Mutating a minibinder against an S1 motif domain-containing protein

The target is an S1 motif domain-containing protein from Rhagoletis zephyria.

Target sequence: MFYHISLEYNVFVHPKDLGPNVLETVKNKLSSEIVGTCNEKYGFIIIVTTIDSIDNGVIQIGGTINYLVKYKAIVFTIFNGEVLNAVVSQVTKVGIFCEIGMVTCFIPKKYISDSESKIIEKDSEILVKIMGCRVDTNIFCIGSLIESQRDSHFRSDTILKVK

Starting binder sequence: DRFVRDFLLEFLKELAKRSGERIRKLQKGIHALIKNEGPSLEIILIALGNLLMLIEKAGDKEAAREVREAIRIVEKAKNN

Predicted structure:
């Protein structure tokens, strides 16, 4: 779900933005361009934690300067088979829509028992097993409801029972 | 410490309701990070700093002020 990984990014700076503080300009531009973005390889980039190196600038055709930045970030991504906490956003005739952090997940009705469908409502906290995801500018998943073996009778919160 | 984390969870949830899509997703991501991973206050400050920079570039002065106040609260808790 959350991973701390090493990444690279090319930051392009216009010559008029060069100055004694160009390294700070590059750092700010990196964060402003990548934080909160999504891509197929890493999912969502949440935080830039460290900047490991900024290579010397290379002049590009057209006159911008390319700085290769190596950095570490905390990313959010979802793999098939993960069991994750979700919050129900909508209950419909065809299934349940829920949110896992910033990601929308749909649970088809065929993966929900009749007894579960009677007790699950908007804002319920549930456990979801990820069956598949599509990633483009966003992440959208199909999941199945995970039923805790002992928690259906235990308390109002049916999520995160260990074992 | 626990009260600071609970404050941040509610603050980020409410702020996400009024933000543009990229900023809203980032706020939800930070909320999920705090809730599920329990990061250090230092990591939380980095996250709030990244969020503040995006909010300032979007020109939302009210949201920027709110995030700066949240940063001050976390810094105060870190120093105690």
């Amino acid at each position: 779900m959350f991973y701390h990984i090493s990444l690279e990014y090319n930051v392009f700076v216009h010559p008029k933005d060069l100055g004694p503080n160009v390294l700070e300009t590059v750092k700010n531009k990196l964060s402003s361009e990548i934080v909160g973005t999504c891509n197929e390889k890493y999912g969502f980039i949440i935080i830039v934690t460290t900047i490991d190196s900024i290579d010397n600038g290379v002049i590009q055709i057209g006159g911008t300067i390319n700085y290769l930045v190596k950095y570490k970030a905390i990313v959010f991504t979802i793999f098939n088979g993960e069991v994750l906490n979700a919050v129900v956003s909508q209950v419909t005739k065809v299934g349940i829509f829920c949110e896992i952090g910033m990601v929308t997940c749909f649970i088809p009705k065929k993966y929900i028992s009749d007894s579960e469908s009677k007790i699950i409502e908007k804002d319920s906290e549930i456990l979801v097993k990820i069956m598949g995801c599509r990633v483009d500018t966003n992440i959208f998943c199909i999941g199945s409801l995970i039923e805790s073996q002992r928690d259906s009778h235990f308390r109002s919160d049916t999520i995160l029972k260990v074992k | 410490d626990r009260f600071v984390r609970d404050f941040l969870l509610e603050f980020l949830k409410e702020l996400a309701k009024r933000s543009g899509e990229r900023i809203r997703k980032l706020q939800k991501g930070i909320h999920a990070l705090i809730k599920n991973e329990g990061p250090s206050l230092e990591i939380i400050l980095i996250a709030l700093g990244n969020l503040l920079m995006l909010i300032e570039k979007a020109g939302d002065k009210e949201a920027a002020r709110e995030v700066r106040e949240a940063i001050r609260i976390v810094e105060k808790a870190k120093n105690n």

All structures and binding effects described here were computed, not measured.

Trial 1 combined D1S and R22K. The binder's D1, in a loop, had no steady target contact, while R22 in helix 2 hydrogen-bonded to the backbone of target S32 and V35 and rested against G36. The pair was predicted to bind more tightly and became the working design. S1 remained free of steady contacts, and K22 only grazed the arginine's former partners. These contacts do not explain the gain, and neither mutation can be credited alone.

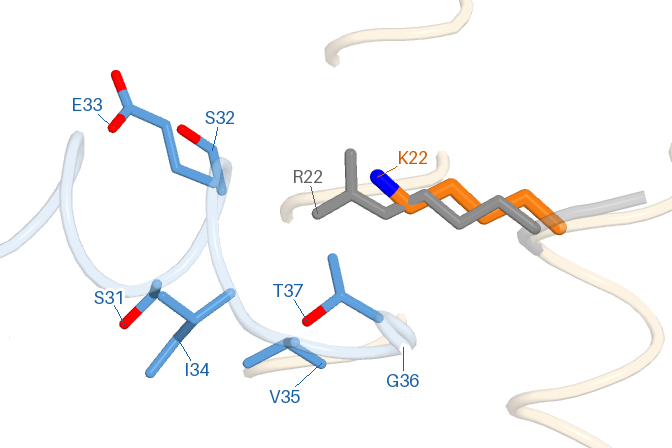
R22K near target S32, V35 and G36, with the old side chain gray, the new one orange and target residues blue. In every panel, a dashed line is a polar contact in that particular model; a bond that most other predictions lack is treated as absent in the text.

Trial 2 made M53Q in helix 3, where the methionine lay against target N28 and S31. Predicted binding was about the same, so the working design stayed as it was. Q53 hydrogen-bonded to the backbone of N28, and this polar contact may have roughly offset the lost packing.

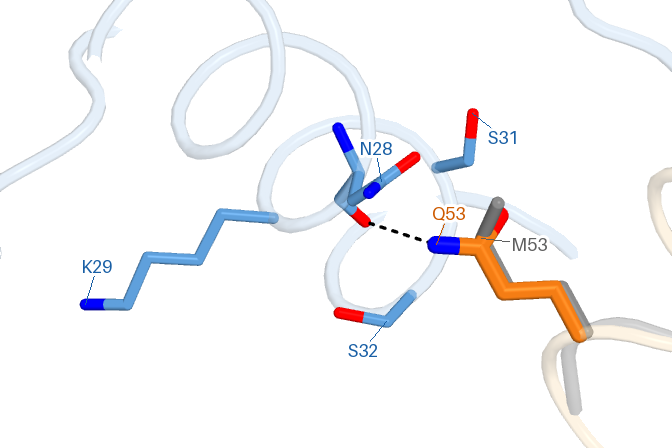
M53Q beside target N28, S31 and S32.

Trial 3 paired N36E with I46K. The binder's N36 had touched target M1, and its I46 had packed against target I47. This variant was predicted to bind far more weakly. E36 now met target F2, and K46 lay against target T49, hydrogen-bonding to its backbone. Binder L33 picked up target I47, but K35 lost its salt bridge to target E125 and E37 left F2. Placing charges beside hydrophobic residues was plausibly costly, though the two effects cannot be separated.

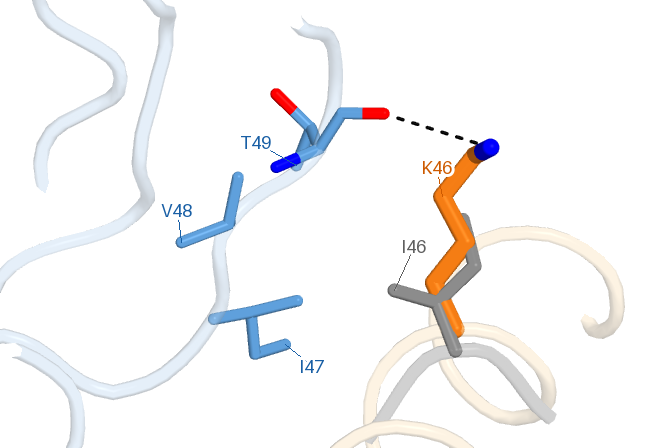
I46K with target I47, V48 and T49.

Trial 4 introduced G29F and L33V in helix 2. G29 had only brushed target F2, I46 and M102, and L33 had packed on F2. Predicted binding fell sharply, and the binder could no longer be placed with confidence. A phenyl ring may not fit where glycine let the helix approach closely, and the shorter valine may also have fallen short of F2.

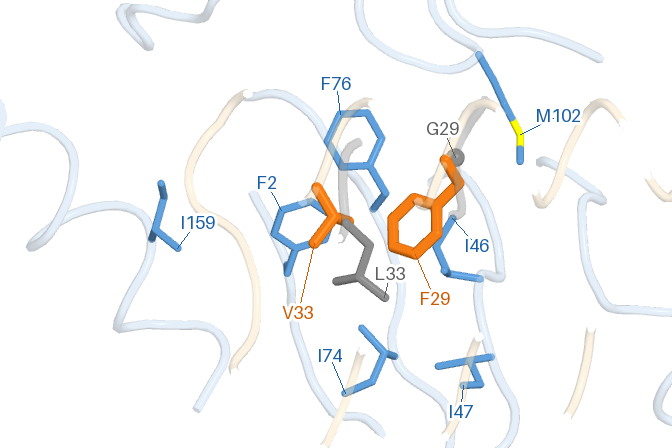
G29F and L33V among target residues including F2, I46 and M102.

In trial 5, K35E reversed the charge of the lysine that formed a salt bridge with target E125. The mutant was predicted to bind more weakly. E35 had no steady partner, and binder K28 lost its own salt bridge to target E99, although binder L33 and I46 gained contacts with target I74 and T49, respectively. Repulsion between E35 and E125 is a likely contributor.

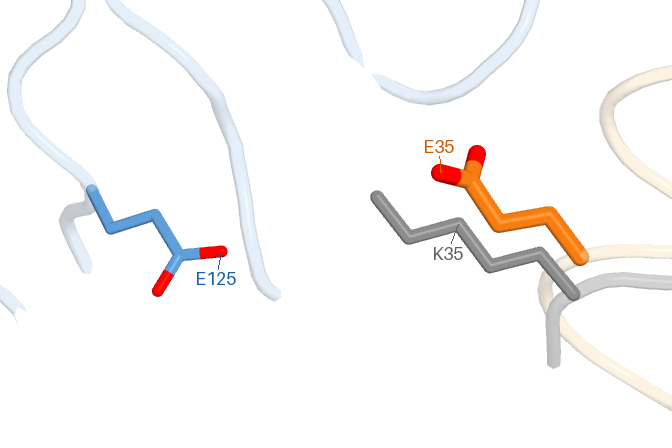
K35E and target E125.

Trial 6 brought in L26R and A32R. L26 had nestled against target V35 and I46, and A32 against target F2. Much weaker binding was predicted, with no reliable bound arrangement. Both mutations put a long, charged side chain at a nonpolar contact, so either could have disrupted the fit.

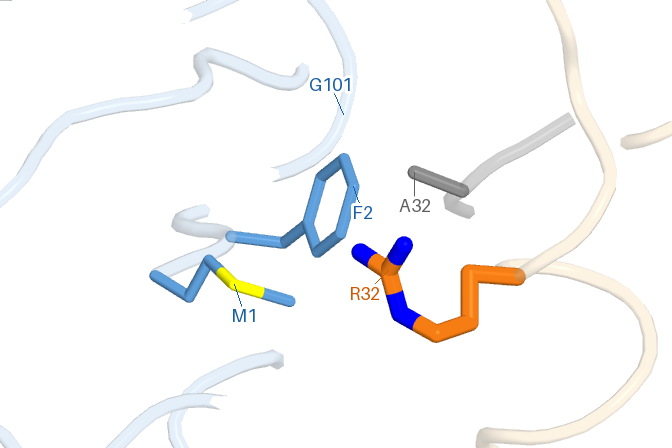
A32R near target M1, F2 and G101, overlaid on the working design's pose.

Trial 7 tested N50L in helix 3. The asparagine packed against target V35 and I47 and hydrogen-bonded to the backbone of V48. With leucine, the design was predicted to bind far more weakly, and its position on the target became uncertain. Leucine is similar in size but has no side-chain amide, so it probably left a backbone group of the target strand without a partner. Hydrophobic neighbors do not always call for a hydrophobic residue.

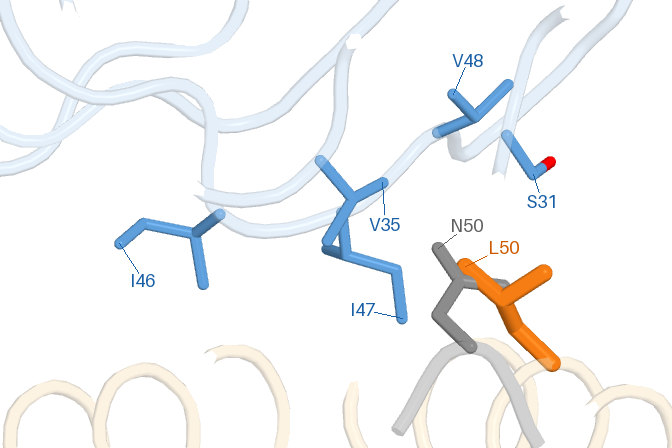
N50L with target V35, I47 and V48.

Trial 8 combined E37R and L54S. E37 had touched target F2, while L54 had covered target S32 and V35. The prediction was for weaker binding. R37 still lay against F2, but S54 made no steady contact. Lost leucine packing is the simpler explanation, though the charge reversal may also have mattered.

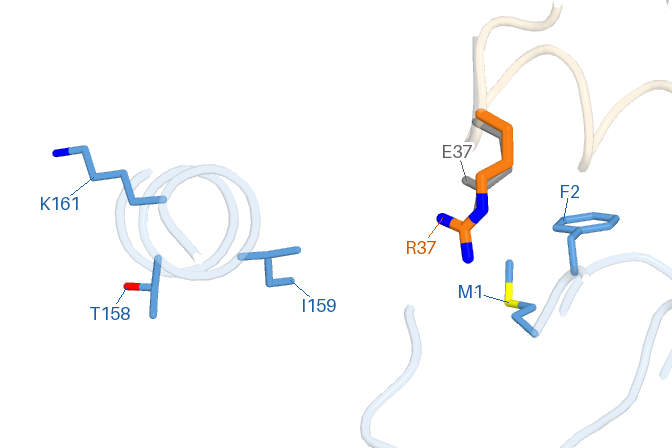
E37R near target M1, F2, I159 and K161.

Trial 9 made L26E alone, replacing the leucine that sat on target V35 and I46. It was predicted to bind much more weakly, and no convincing complex emerged. Burying a carboxylate against these nonpolar side chains would mean stripping away its water with little in return.

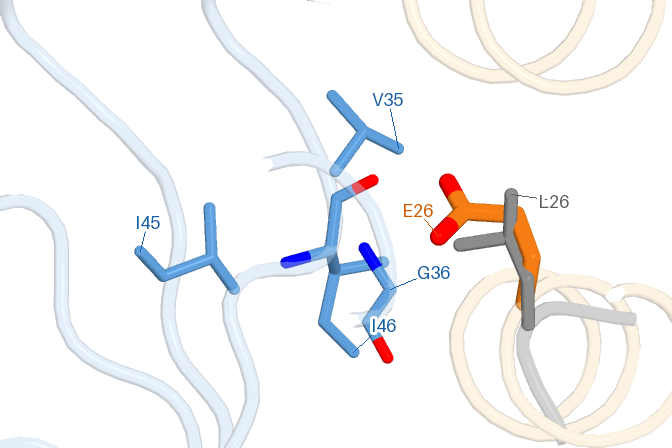
L26E near target V35 and I46, overlaid on the working design's pose.

Trial 10 tried I46M at the binder's contact with target I47. Predicted binding hardly changed, and the isoleucine was retained. M46 packed against target T49 instead, suggesting that a flexible nonpolar side chain could find a comparable resting place nearby.

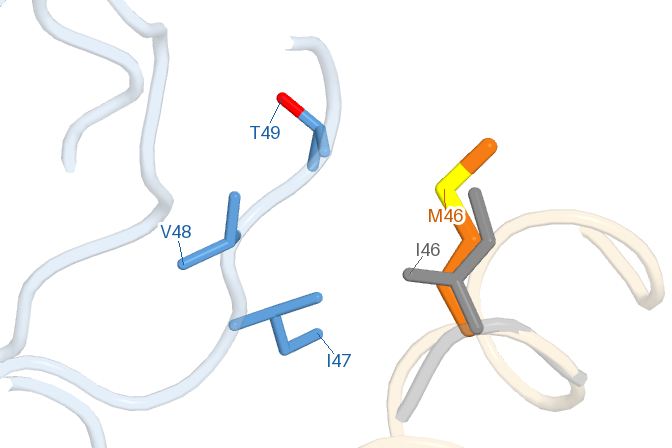
I46M alongside target I47, V48 and T49.

Trial 11 replaced the same isoleucine, still packed on target I47, through I46H. This design was predicted to bind more weakly. H46 made only glancing contact with target I47, V48 and T49, and binder K28 slipped off target M102. A rigid, polar ring apparently suited this surface less well than either isoleucine or methionine.

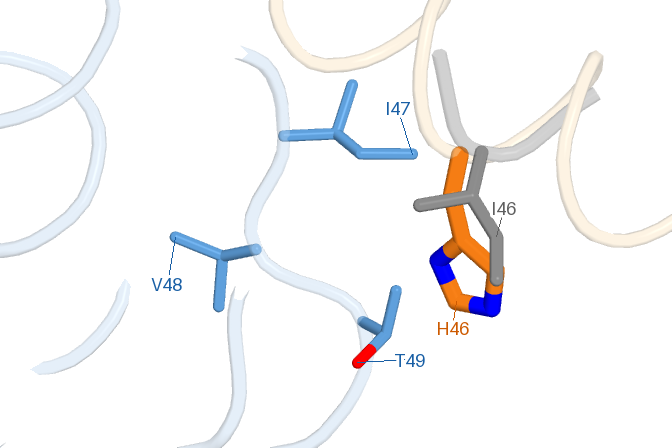
I46H alongside target I47, V48 and T49.

Trial 12 returned to the leucine resting on target V35 and I46 with L26D. Far weaker binding was predicted, without a trustworthy pose. Aspartate is charged, short and poorly suited to helices. Together with the glutamate and arginine variants, it suggested that this site does not accept charge, although the arginine was never tested alone.

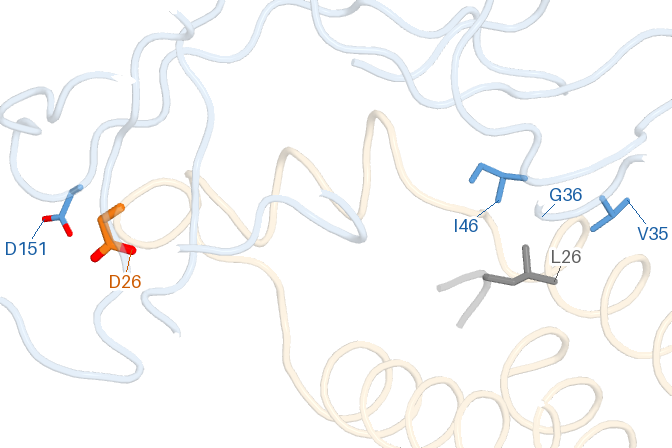
L26D near target V35 and I46, overlaid on the working design's pose.

Trial 13 made N50Q, lengthening the amide side chain that touched target V35 and I47 and hydrogen-bonded to the backbone of V48. The mutant was predicted to bind more tightly and became the working design. Q50 kept the hydrogen bond and packed on V35 and V48. The extra methylene probably improved the fit while preserving the polar group that leucine lacked. Binder K35 lost its salt bridge to target E125, so that bridge seemed dispensable, which favors repulsion as the explanation for K35E.

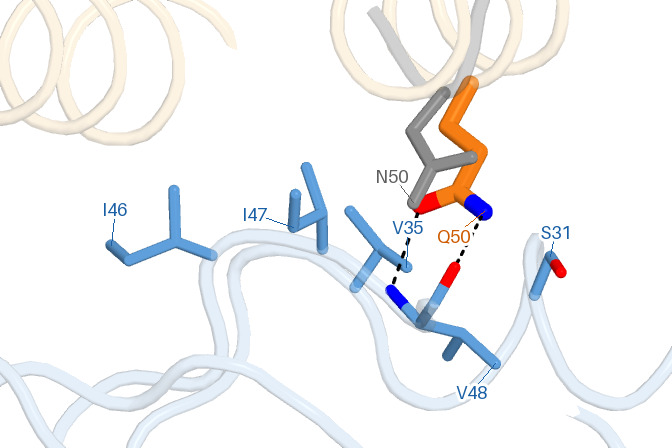
N50Q with target V35, I47 and V48.

Trial 14 shortened a helix 2 residue with I30A. The isoleucine had made only marginal contact with target I46. Predicted binding dropped steeply, and the binder had no dependable placement. So little direct contact does not explain the loss. I30 may instead have supported the binder's own fold, holding the contacting helices in position.

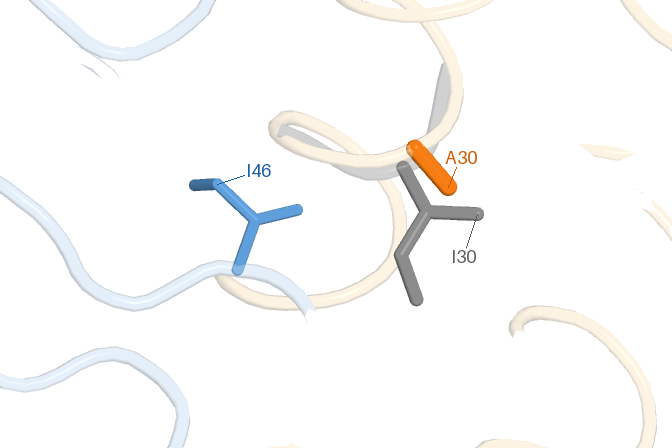
I30A and target I46.

Trial 15 joined K28R with Q50L. K28 had formed a salt bridge with target E99 and leaned on M102, while Q50 had packed on target V35 and V48 and bonded to the V48 backbone. The pair was predicted to bind far more weakly, leaving the bound pose in doubt. Leucine at position 50 had already caused a similar loss alone, so the missing amide could account for this one, and the effect of R28 remained unknown.

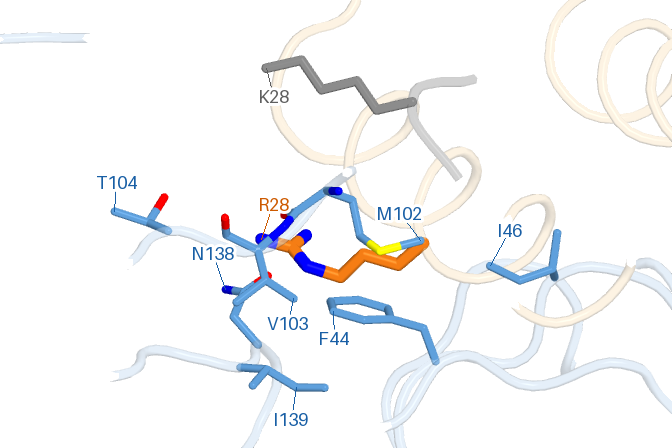
K28R near target F44, M102 and N138, overlaid on the working design's pose.

Trial 16 combined Q27A and M53Q. Q27 had no steady target contact, and M53 now lay against target N28, S31 and S32. The variant was predicted to bind more tightly and was carried forward. A27 made no steady contact either, while Q53 hydrogen-bonded to S31 and the backbone of N28 and packed on S32. Binder Q50 also reached S31 and K25 reached target M102, while K57 lost a hydrogen bond to S32. M53Q had made little difference earlier, so the gain could reflect its new neighbor Q50, alanine's preference for helices, or both.

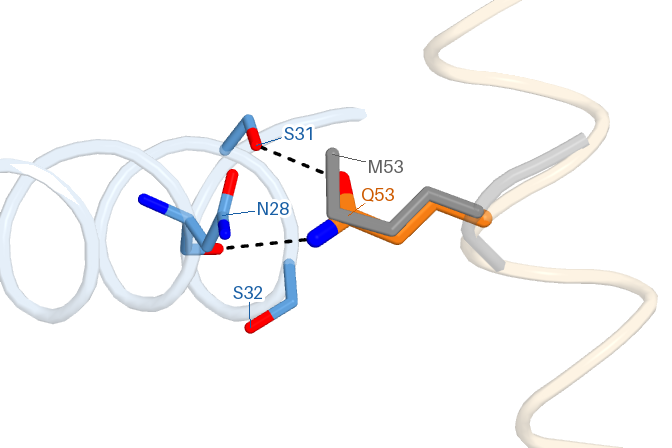
M53Q with target N28, S31 and S32.

That last variant was the best overall, carrying D1S, R22K, Q27A, N50Q and M53Q. It was predicted to bind far more tightly than the starting design, with a confidently modelled interface.

Final binder sequence: SRFVRDFLLEFLKELAKRSGEKIRKLAKGIHALIKNEGPSLEIILIALGQLLQLIEKAGDKEAAREVREAIRIVEKAKNN

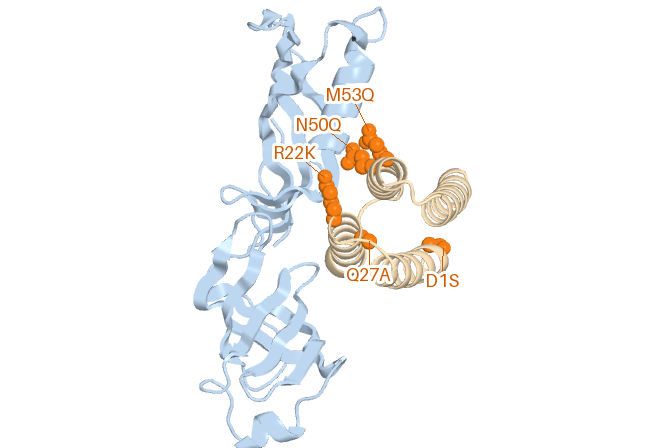
The final complex, with the target pale blue, the binder pale orange and side chains that differ from the start as orange spheres.

For this target, the predictions favor a nonpolar center with well-placed amides. On binder helix 2, they favor leucine at 26 against target V35 and I46, with A32 and L33 against target F2. On helix 3, position 46 suits isoleucine or methionine near target I47 and T49, and L54 appears worth keeping. Position 50 calls for an amide that can bond to the target's V48 backbone, preferably glutamine. Glutamine at 53 complements target N28 and S31, though it helped only alongside A27 and Q50.

The predictions argue against charge at binder position 26, glutamate at 35, histidine at 46, leucine at 50 and trimming I30 to alanine. Bulky residues at 29 or 32 and lysine at 46 also look risky, but were tested only in pairs. The salt bridges to target E99 and E125 were absent from the final model, so hydrophobic fit and backbone hydrogen bonds appear to deserve priority.